The binder covers a patch of the target built mostly from helices, with a few loops at its edges. The patch mixes greasy and aromatic side chains with several positively charged ones. The target is the transcription antitermination protein NusB, which helps bacterial RNA polymerase read through ribosomal RNA genes. The binder is a minibinder, a small helical protein of 66 residues.

Target sequence, NusB: MTDKSTSTHANPSKNRTPRHRAREFALQGLYQWLLNNEDATTVVNNIRGAHGFDKADAEHFTHLLYGAIKDCQALRDSFAPLVDRGVSELSPIEHGVLLIGAYELKNNLEIPYRVVINEAVELTKSFGGIDGHKYVNGVLDKLAGRIRPDEVDADKKR
Starting binder sequence: MDSPDWFDELLELLEARLGLSSHRAFQRAMQFRERHGISFREFHRALRGDDRRFIDALREDVRREQ

Predicted structure:
């Protein structure tokens, strides 16, 4: 059995949920914030004016972007032991995806942990390097076991 | 030449060809994907290969933004 793994990995822009679109825009905002040291309000306002933002879950976008920026150091501290390099050596995409994933694992308990991880993997497939999604999956899987041990243990007993 | 991060290269190409800041290039990439139904990897490949069809469409999108 040969694998077919090219050209169709990218997300078609149609059929994305409003919440997935919110995560994409939050990643765009974190990318800008990590590189340019602009304040959170300026970053948020730029993105709310972007083409296609009306299809996104604006409340979830605002929640993720402001929350991840506010809690940034605590979020970094939570996944720093699980990465194989310094946090500052992560690409802006990997860094931003890990911030979003860590934030949702900690603060959005209504979202199952596998959904948080799968969404982070999809972001990385869309915006990250060729093998970045495997790296992100590995880090967030370990982090989920630390933050949500009961949910993860119950899932793995199946 | 072979960027370890193809998405960063896509943004650099957009910055260079359109005179955009990094966040404007990111916005443009998302907009173009939405309007034309192509993946970011396909977009990157088209720009890197100087595909006239995508470049013409890109220039038209920019003209409409003013």
């Amino acid at each position: 059995m040969t694998d077919k793994s090219t050209s169709t990995h990218a997300n078609p822009s149609k059929n994305r949920t409003p919440r997935h679109r919110a995560r994409e825009f939050a990643l765009q905002g974190l990318y800008q914030w990590l590189l340019n040291n602009e304040d959170a309000t300026t970053v948020v306002n730029n993105i709310r004016g972007a083409h296609g933002f009306d299809k996104a879950d604006a409340e979830h976008f605002t929640h993720l972007l402001y929350g991840a920026i506010k809690d940034c150091q605590a979020l970094r501290d939570s996944f720093a032991p699980l990465v194989d390099r310094g946090v500052s050596e992560l690409s802006p995409i990997e860094h931003g995806v890990l911030l979003i994933g860590a934030y949702e694992l900690k603060n959005n308990l209504e979202i199952p942990y596998r959904v948080v991880i799968n969404e982070a993997v999809e972001l990385t497939k869309s915006f990250g390097g060729i093998d970045g999604h495997k790296y992100v999956n590995g880090v967030l899987d370990k982090l989920a076991g630390r933050i949500r041990p009961d949910e993860v243990d119950a899932d793995k007993k199946r | 030449m072979d960027s370890p991060d193809w998405f960063d290269e896509l943004l650099e190409l957009l910055e260079a060809r359109l005179g955009l800041s990094s966040h404007r290039a990111f916005q443009r990439a998302m907009q173009f994907r939405e309007r034309h139904g192509i993946s970011f990897r396909e977009f990157h490949r088209a720009l890197r290969g100087d595909d006239r069809r995508f470049i013409d469409a890109l220039r038209e999108d920019v003209r409409r933004e003013q």

In the starting model, three regions of the binder meet the target. On helix 1, W6 hydrogen-bonds to the backbone of target G128, F7 rests against target F127, D8 hydrogen-bonds to target Y31, and L11 lies against that same Y31. On helix 2, H23 sits on target Q32, F26 nestles among target Q28, Y31 and F127, and M30 covers target E24, F25 and Q28. Further along helix 2, R33 forms a salt bridge with target E24 but also sits near the like-charged R16, while E34 forms salt bridges with target R21 and K55. On helix 3, F40 touches target S126 and F127.

All structures and binding effects here are computed estimates that still need experimental confirmation. Each mutant is compared with the baseline, meaning the best design so far by prediction. A mutant that beats the baseline replaces it; otherwise the baseline stays.

The first mutant carries D5E/F7L, and it is predicted to underperform the baseline, which stays in place. D5 sits in the loop before helix 1 and only grazes target S91 and F127, while F7 lies flat against F127. The mutant's modelled complex is too uncertain to show what E5 and L7 do. Leucine lacks phenylalanine's aromatic ring, so a poorer match to F127 may contribute, but the two mutations come together and neither can be blamed alone.

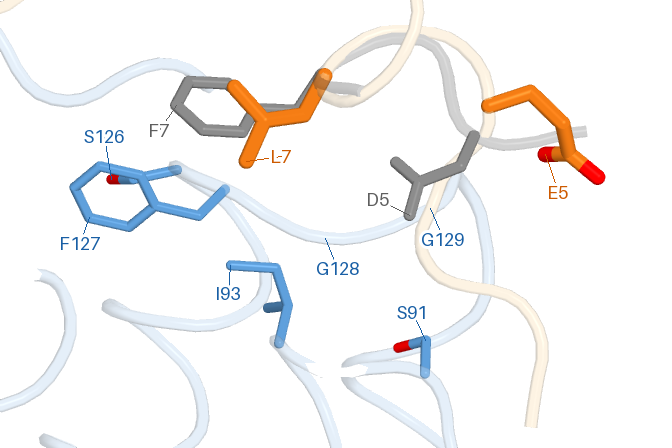
Mutant D5E/F7L laid onto the baseline's pose, with old side chains in gray, new ones in orange and target residues, including F127 and G128, in blue. In every panel, a dashed line is a polar contact in that particular model; some don't hold up in repeat predictions, and the text doesn't count them.

The next mutant carries S3R/I38V, and the model expects it to outbind the baseline by a large margin, so it becomes the new baseline. Neither position, both in loops, has a steady target contact before or after the change. What moves is the pose: M30 now reaches target F127 and R35 reaches target H51, while D8 loses its hydrogen bond to Y31 and Q27 loses one to the backbone of N46. The direct contacts of the mutated residues don't explain the gain, and the two mutations can't be separated.

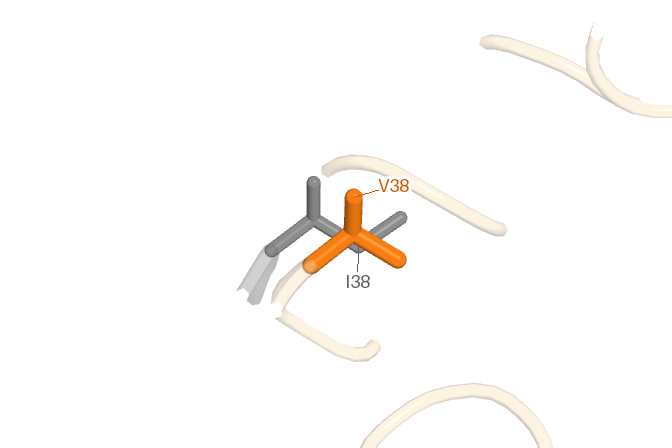
Mutation I38V in its loop, where no target residue is close enough to be drawn.

E34Y comes next, on helix 2, and it is predicted to make the binder far less sticky toward the target, so the baseline is unchanged. In the baseline, E34 forms salt bridges with target R16, R21 and K55 and also touches H51. Tyrosine is neutral, so it can't offer a negative charge to those three positive residues, which probably accounts for much of the loss. The mutant's pose is not confident enough to show where Y34 goes.

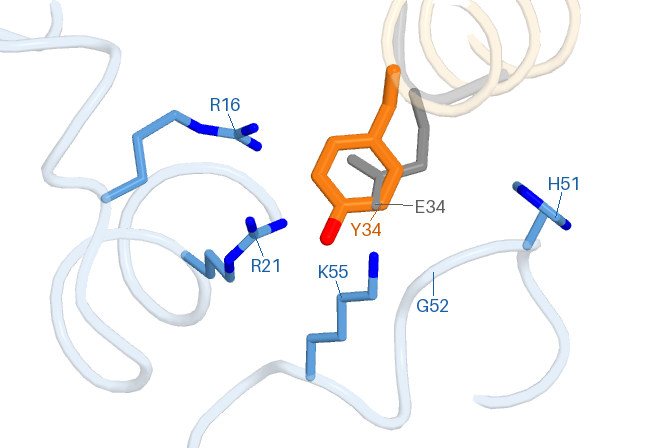
Mutation E34Y laid onto the baseline's pose, near target R16, R21, H51, G52 and K55.

The mutant with P4L, in the loop leading into helix 1, is predicted to fall far short of the baseline, which is kept. P4 makes only light contact with target G128 and G129, and L4 makes equally light contact with G129 and I130. Nearby, W6 even gains contact with G129. These contacts don't explain so large a drop; losing proline's stiffness in the loop is one possibility, but the model doesn't show it.

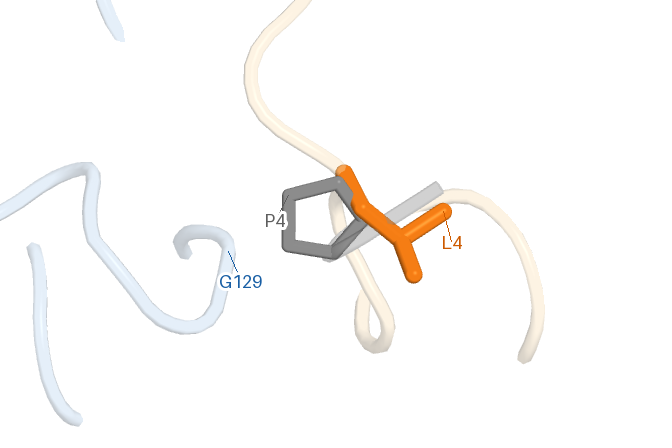
Mutation P4L in the loop before helix 1, with target G129.

With D8Q, on helix 1, the binder is predicted to outperform the baseline, and the mutation is carried forward. D8 only brushes target Y31 in the baseline, whereas Q8 forms a hydrogen bond with it. S22 also gains a hydrogen bond to Y31, and W6 gains contact with G129. Glutamine is longer than aspartate and carries no charge, which may suit a polar contact with a neutral tyrosine better.

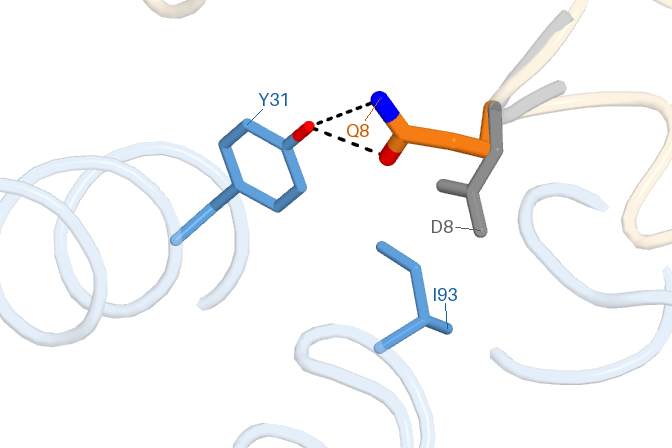
Mutation D8Q on helix 1, with target Y31 and I93.

E34D returns to helix 2, and this mutant is predicted to be less sticky toward the target than the baseline, which stays. E34 bridges target R16, R21 and K55, but D34 keeps only the bridge to R16. Aspartate has the same charge on a shorter side chain, so reach is the likely problem. The pose shifts as well: W6 loses S126, Q8 and S22 lose their hydrogen bonds to Y31, and R3 ends up near the like-charged R85. H23 and Q27 pick up contacts with N46, which evidently don't make up the difference.

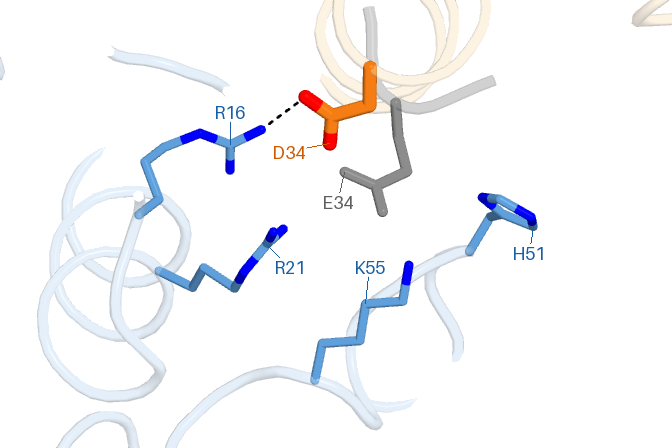
Mutation E34D on helix 2, near target R16, R21, H51 and K55.

The mutant with E34L changes the same position, and by prediction it underperforms the baseline by a wide margin; the baseline is retained. Again the starting point is a glutamate bridging target R16, R21 and K55. Leucine is greasy and uncharged, so it has nothing to pair with those positive charges. Its own contacts can't be read, because the modelled pose is uncertain.

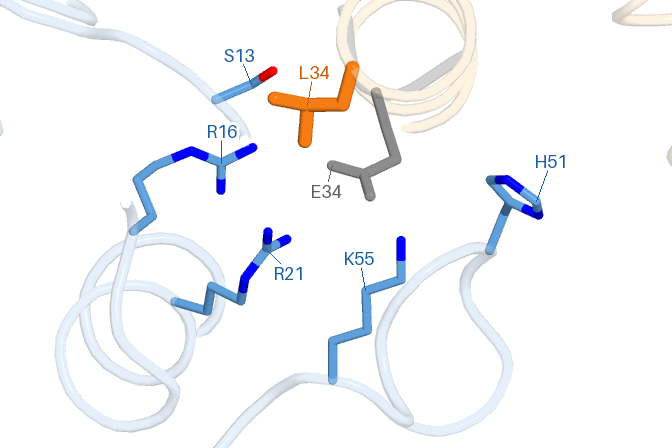
Mutation E34L laid onto the baseline's pose, near target S13, R16, R21, H51 and K55.

W6L, near the start of helix 1, is predicted to bind less well than the baseline, so it is not kept. W6 covers target S126, G128 and G129, and its side chain hydrogen-bonds to the backbone of G128. L6 makes only slight contact with G128. Leucine is smaller and has no group that can form a hydrogen bond, so the mutation probably costs both surface coverage and a polar contact.

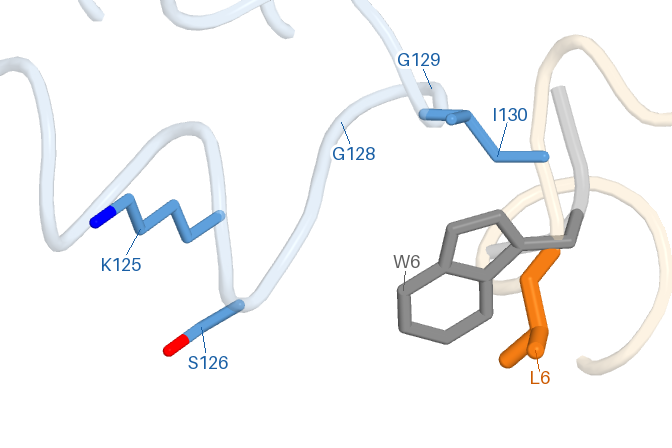
Mutation W6L on helix 1, near target K125, S126, G128, G129 and I130.

E34W places a large aromatic residue on helix 2, and the binder is predicted to be far less sticky toward the target, leaving the baseline as it was. The glutamate's salt bridges with target R16, R21 and K55 are what is at stake. Tryptophan brings bulk but no negative charge, and its size doesn't appear to compensate. The modelled complex is too uncertain to place W34 reliably.

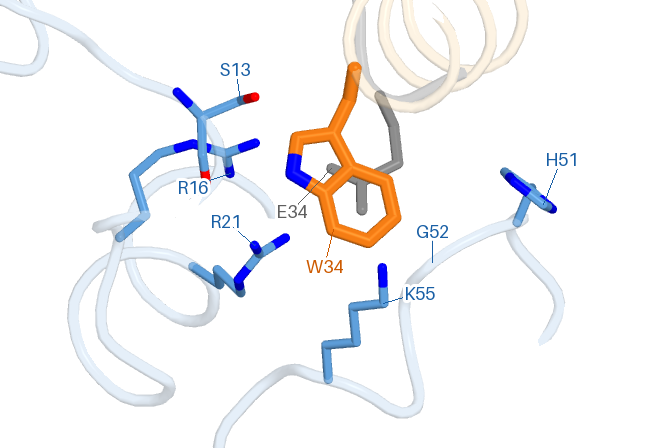
Mutation E34W laid onto the baseline's pose, near target R16, R21, H51, G52 and K55.

The double mutant L11A/F40I alters helix 1 and helix 3 together, and it is predicted to do far worse than the baseline, which remains. L11 rests against target Y31, and F40 rests against target F127. Alanine is much smaller than leucine, and isoleucine has no aromatic ring, so both contacts may weaken. No reliable pose supports this directly, and the pair doesn't reveal which mutation matters more.

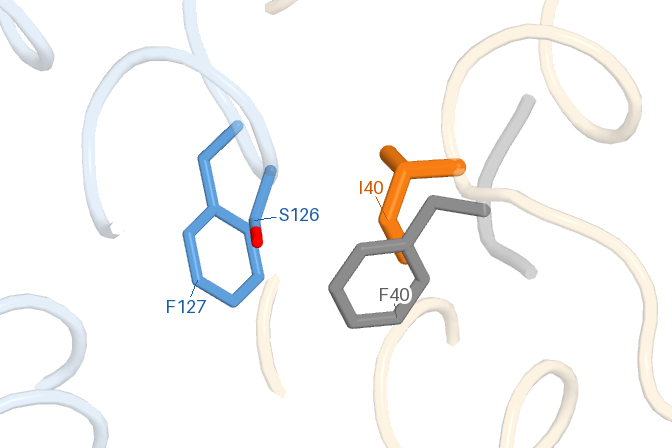
Mutation F40I on helix 3, with target S126 and F127.

R33A/R35D changes two arginines on helix 2, and the mutant is predicted to underperform the baseline severely; neither mutation is kept. R33 forms a salt bridge with target E24, although it also lies against the like-charged R16. R35 touches target H51 only lightly. Alanine can't form the bridge to E24, which may be part of the loss, but the share due to R35D is unknown and the mutant's contacts can't be read with confidence.

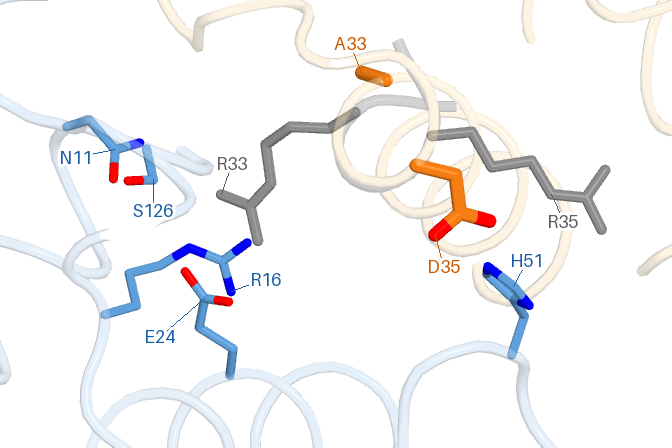
Mutations R33A and R35D laid onto the baseline's pose, near target N11, R16, E24, H51 and S126.

F7P puts a proline into helix 1, and the model expects binding far weaker than the baseline's, so the baseline holds. F7 lies against target I93 and F127. Proline removes the aromatic ring and tends to disrupt helices, so this mutation may damage both the contact and the segment that presents it. The modelled pose is too uncertain to tell these effects apart.

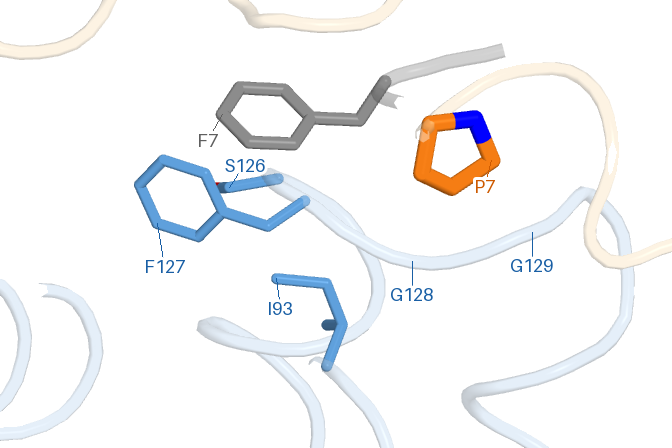
Mutation F7P on helix 1, near target I93, S126, F127, G128 and G129.

H23D/R33L pairs two changes on helix 2, and this mutant is predicted to be far less sticky toward the target than the baseline, which stays. H23 sits against target Q32, while R33 bridges target E24 and lies close to R16. Leucine can't replace the salt bridge to E24, a plausible part of the loss. What D23 contributes can't be separated, and the pose is not reliable enough to help.

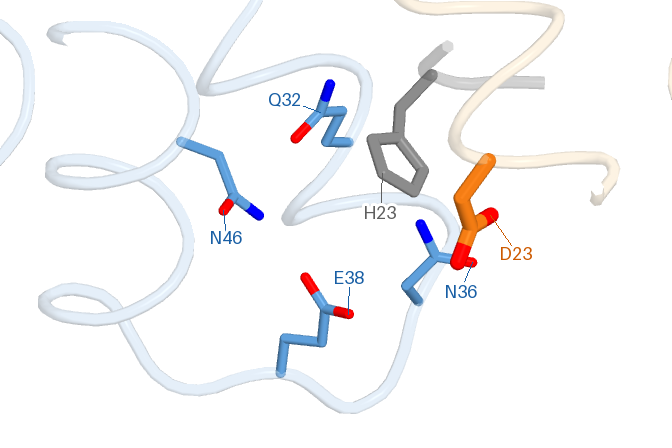
Mutation H23D on helix 2, near target Q32, N36, E38 and N46.

F26K/F40Y changes one aromatic residue on helix 2 and another on helix 3, and the mutant is predicted to fall far behind the baseline, so both mutations are dropped. F26 sits among target Q28, Y31 and F127, and F40 touches F127. Lysine brings a positive charge to a largely greasy, aromatic spot, which is a likely handicap. Tyrosine keeps the ring but adds a polar group; its effect is hidden by the pairing and by an uncertain pose.

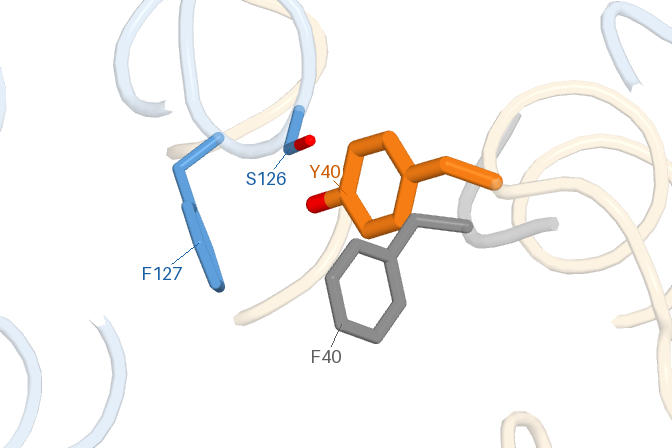
Mutation F40Y laid onto the baseline's pose, with target S126 and F127.

H23V changes the helix 2 position facing Q32, and the mutant is predicted to outbind the baseline, so it becomes the new one. H23 touches only target Q32, whereas V23 touches Y31, Q32 and L35. Valine is greasy, which probably suits Y31 and L35 better than histidine does. Elsewhere, F26 gains contact with I93 and E34 with G52, while Q8 loses its hydrogen bond to Y31, so that bond is evidently not essential to the predicted gain.

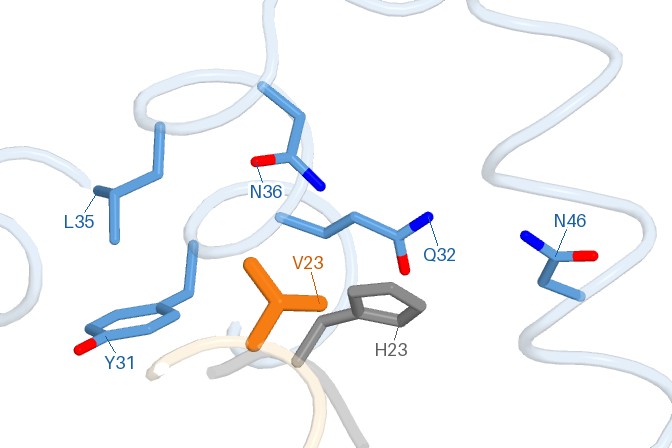
Mutation H23V on helix 2, near target Y31, Q32, L35, N36 and N46.

F26L trims the aromatic residue on helix 2, and this mutant is predicted to underperform the baseline, which is retained. F26 lies against target Q28, Y31, I93 and F127; L26 keeps Q28, Y31 and F127 but loses I93. M30 gains contact with Q28, without rescuing the result. Leucine is greasy too, so the missing aromatic ring and the lost contact with I93 are the likely costs.

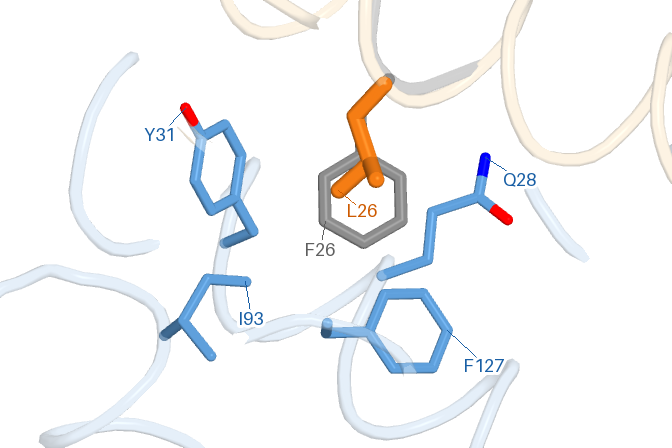
Mutation F26L on helix 2, near target Q28, Y31, I93 and F127.

The best design overall is therefore the baseline carrying S3R, I38V, D8Q and H23V, predicted to bind far better than the starting binder.

Final binder sequence: MDRPDWFQELLELLEARLGLSSVRAFQRAMQFRERHGVSFREFHRALRGDDRRFIDALREDVRREQ

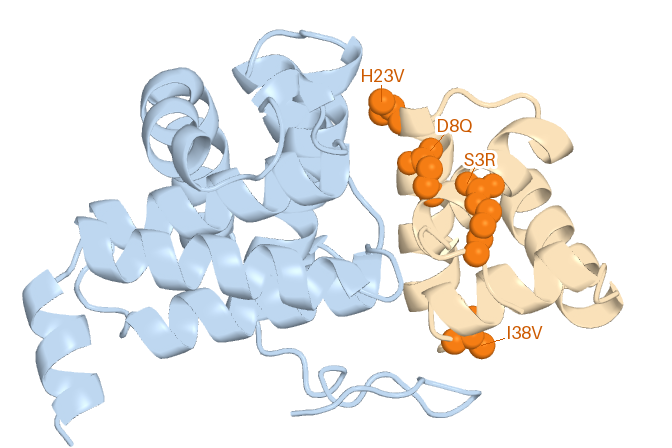
The whole final complex, with the target in pale blue, the binder in pale orange and the side chains that differ from the start as orange spheres.

Taken together, the predictions favor a binder that meets this patch of NusB with aromatic and greasy side chains in the middle and well-placed charges at the edge. At position 26, they favor phenylalanine, which reaches target Q28, Y31, I93 and F127; leucine does worse even alone. At position 7, phenylalanine against I93 and F127 is favored and proline is best avoided, while leucine remains less certain because it was tried only alongside D5E. Position 6 favors tryptophan, which combines broad contact with a hydrogen bond to the backbone of G128.

Position 34 gives the clearest lesson. It favors a negative charge with glutamate's reach, close to target R16, R21 and K55. Aspartate is predicted to be worse, and the uncharged tyrosine, leucine and tryptophan much worse. Position 23 favors a small greasy residue such as valine beside Y31, Q32 and L35. At position 8, glutamine is favored over aspartate, though its hydrogen bond to Y31 is absent from the final model.

Other advice is more tentative. Keeping L11, R33 and F40 looks prudent, since every mutant that changes one of them is predicted to do far worse, but each was changed only together with another residue. P4 also seems worth keeping, for reasons the contacts don't reveal. Finally, S3R/I38V is a reminder that mutations without steady target contacts can coincide with a large predicted gain, so positions outside the interface deserve testing too.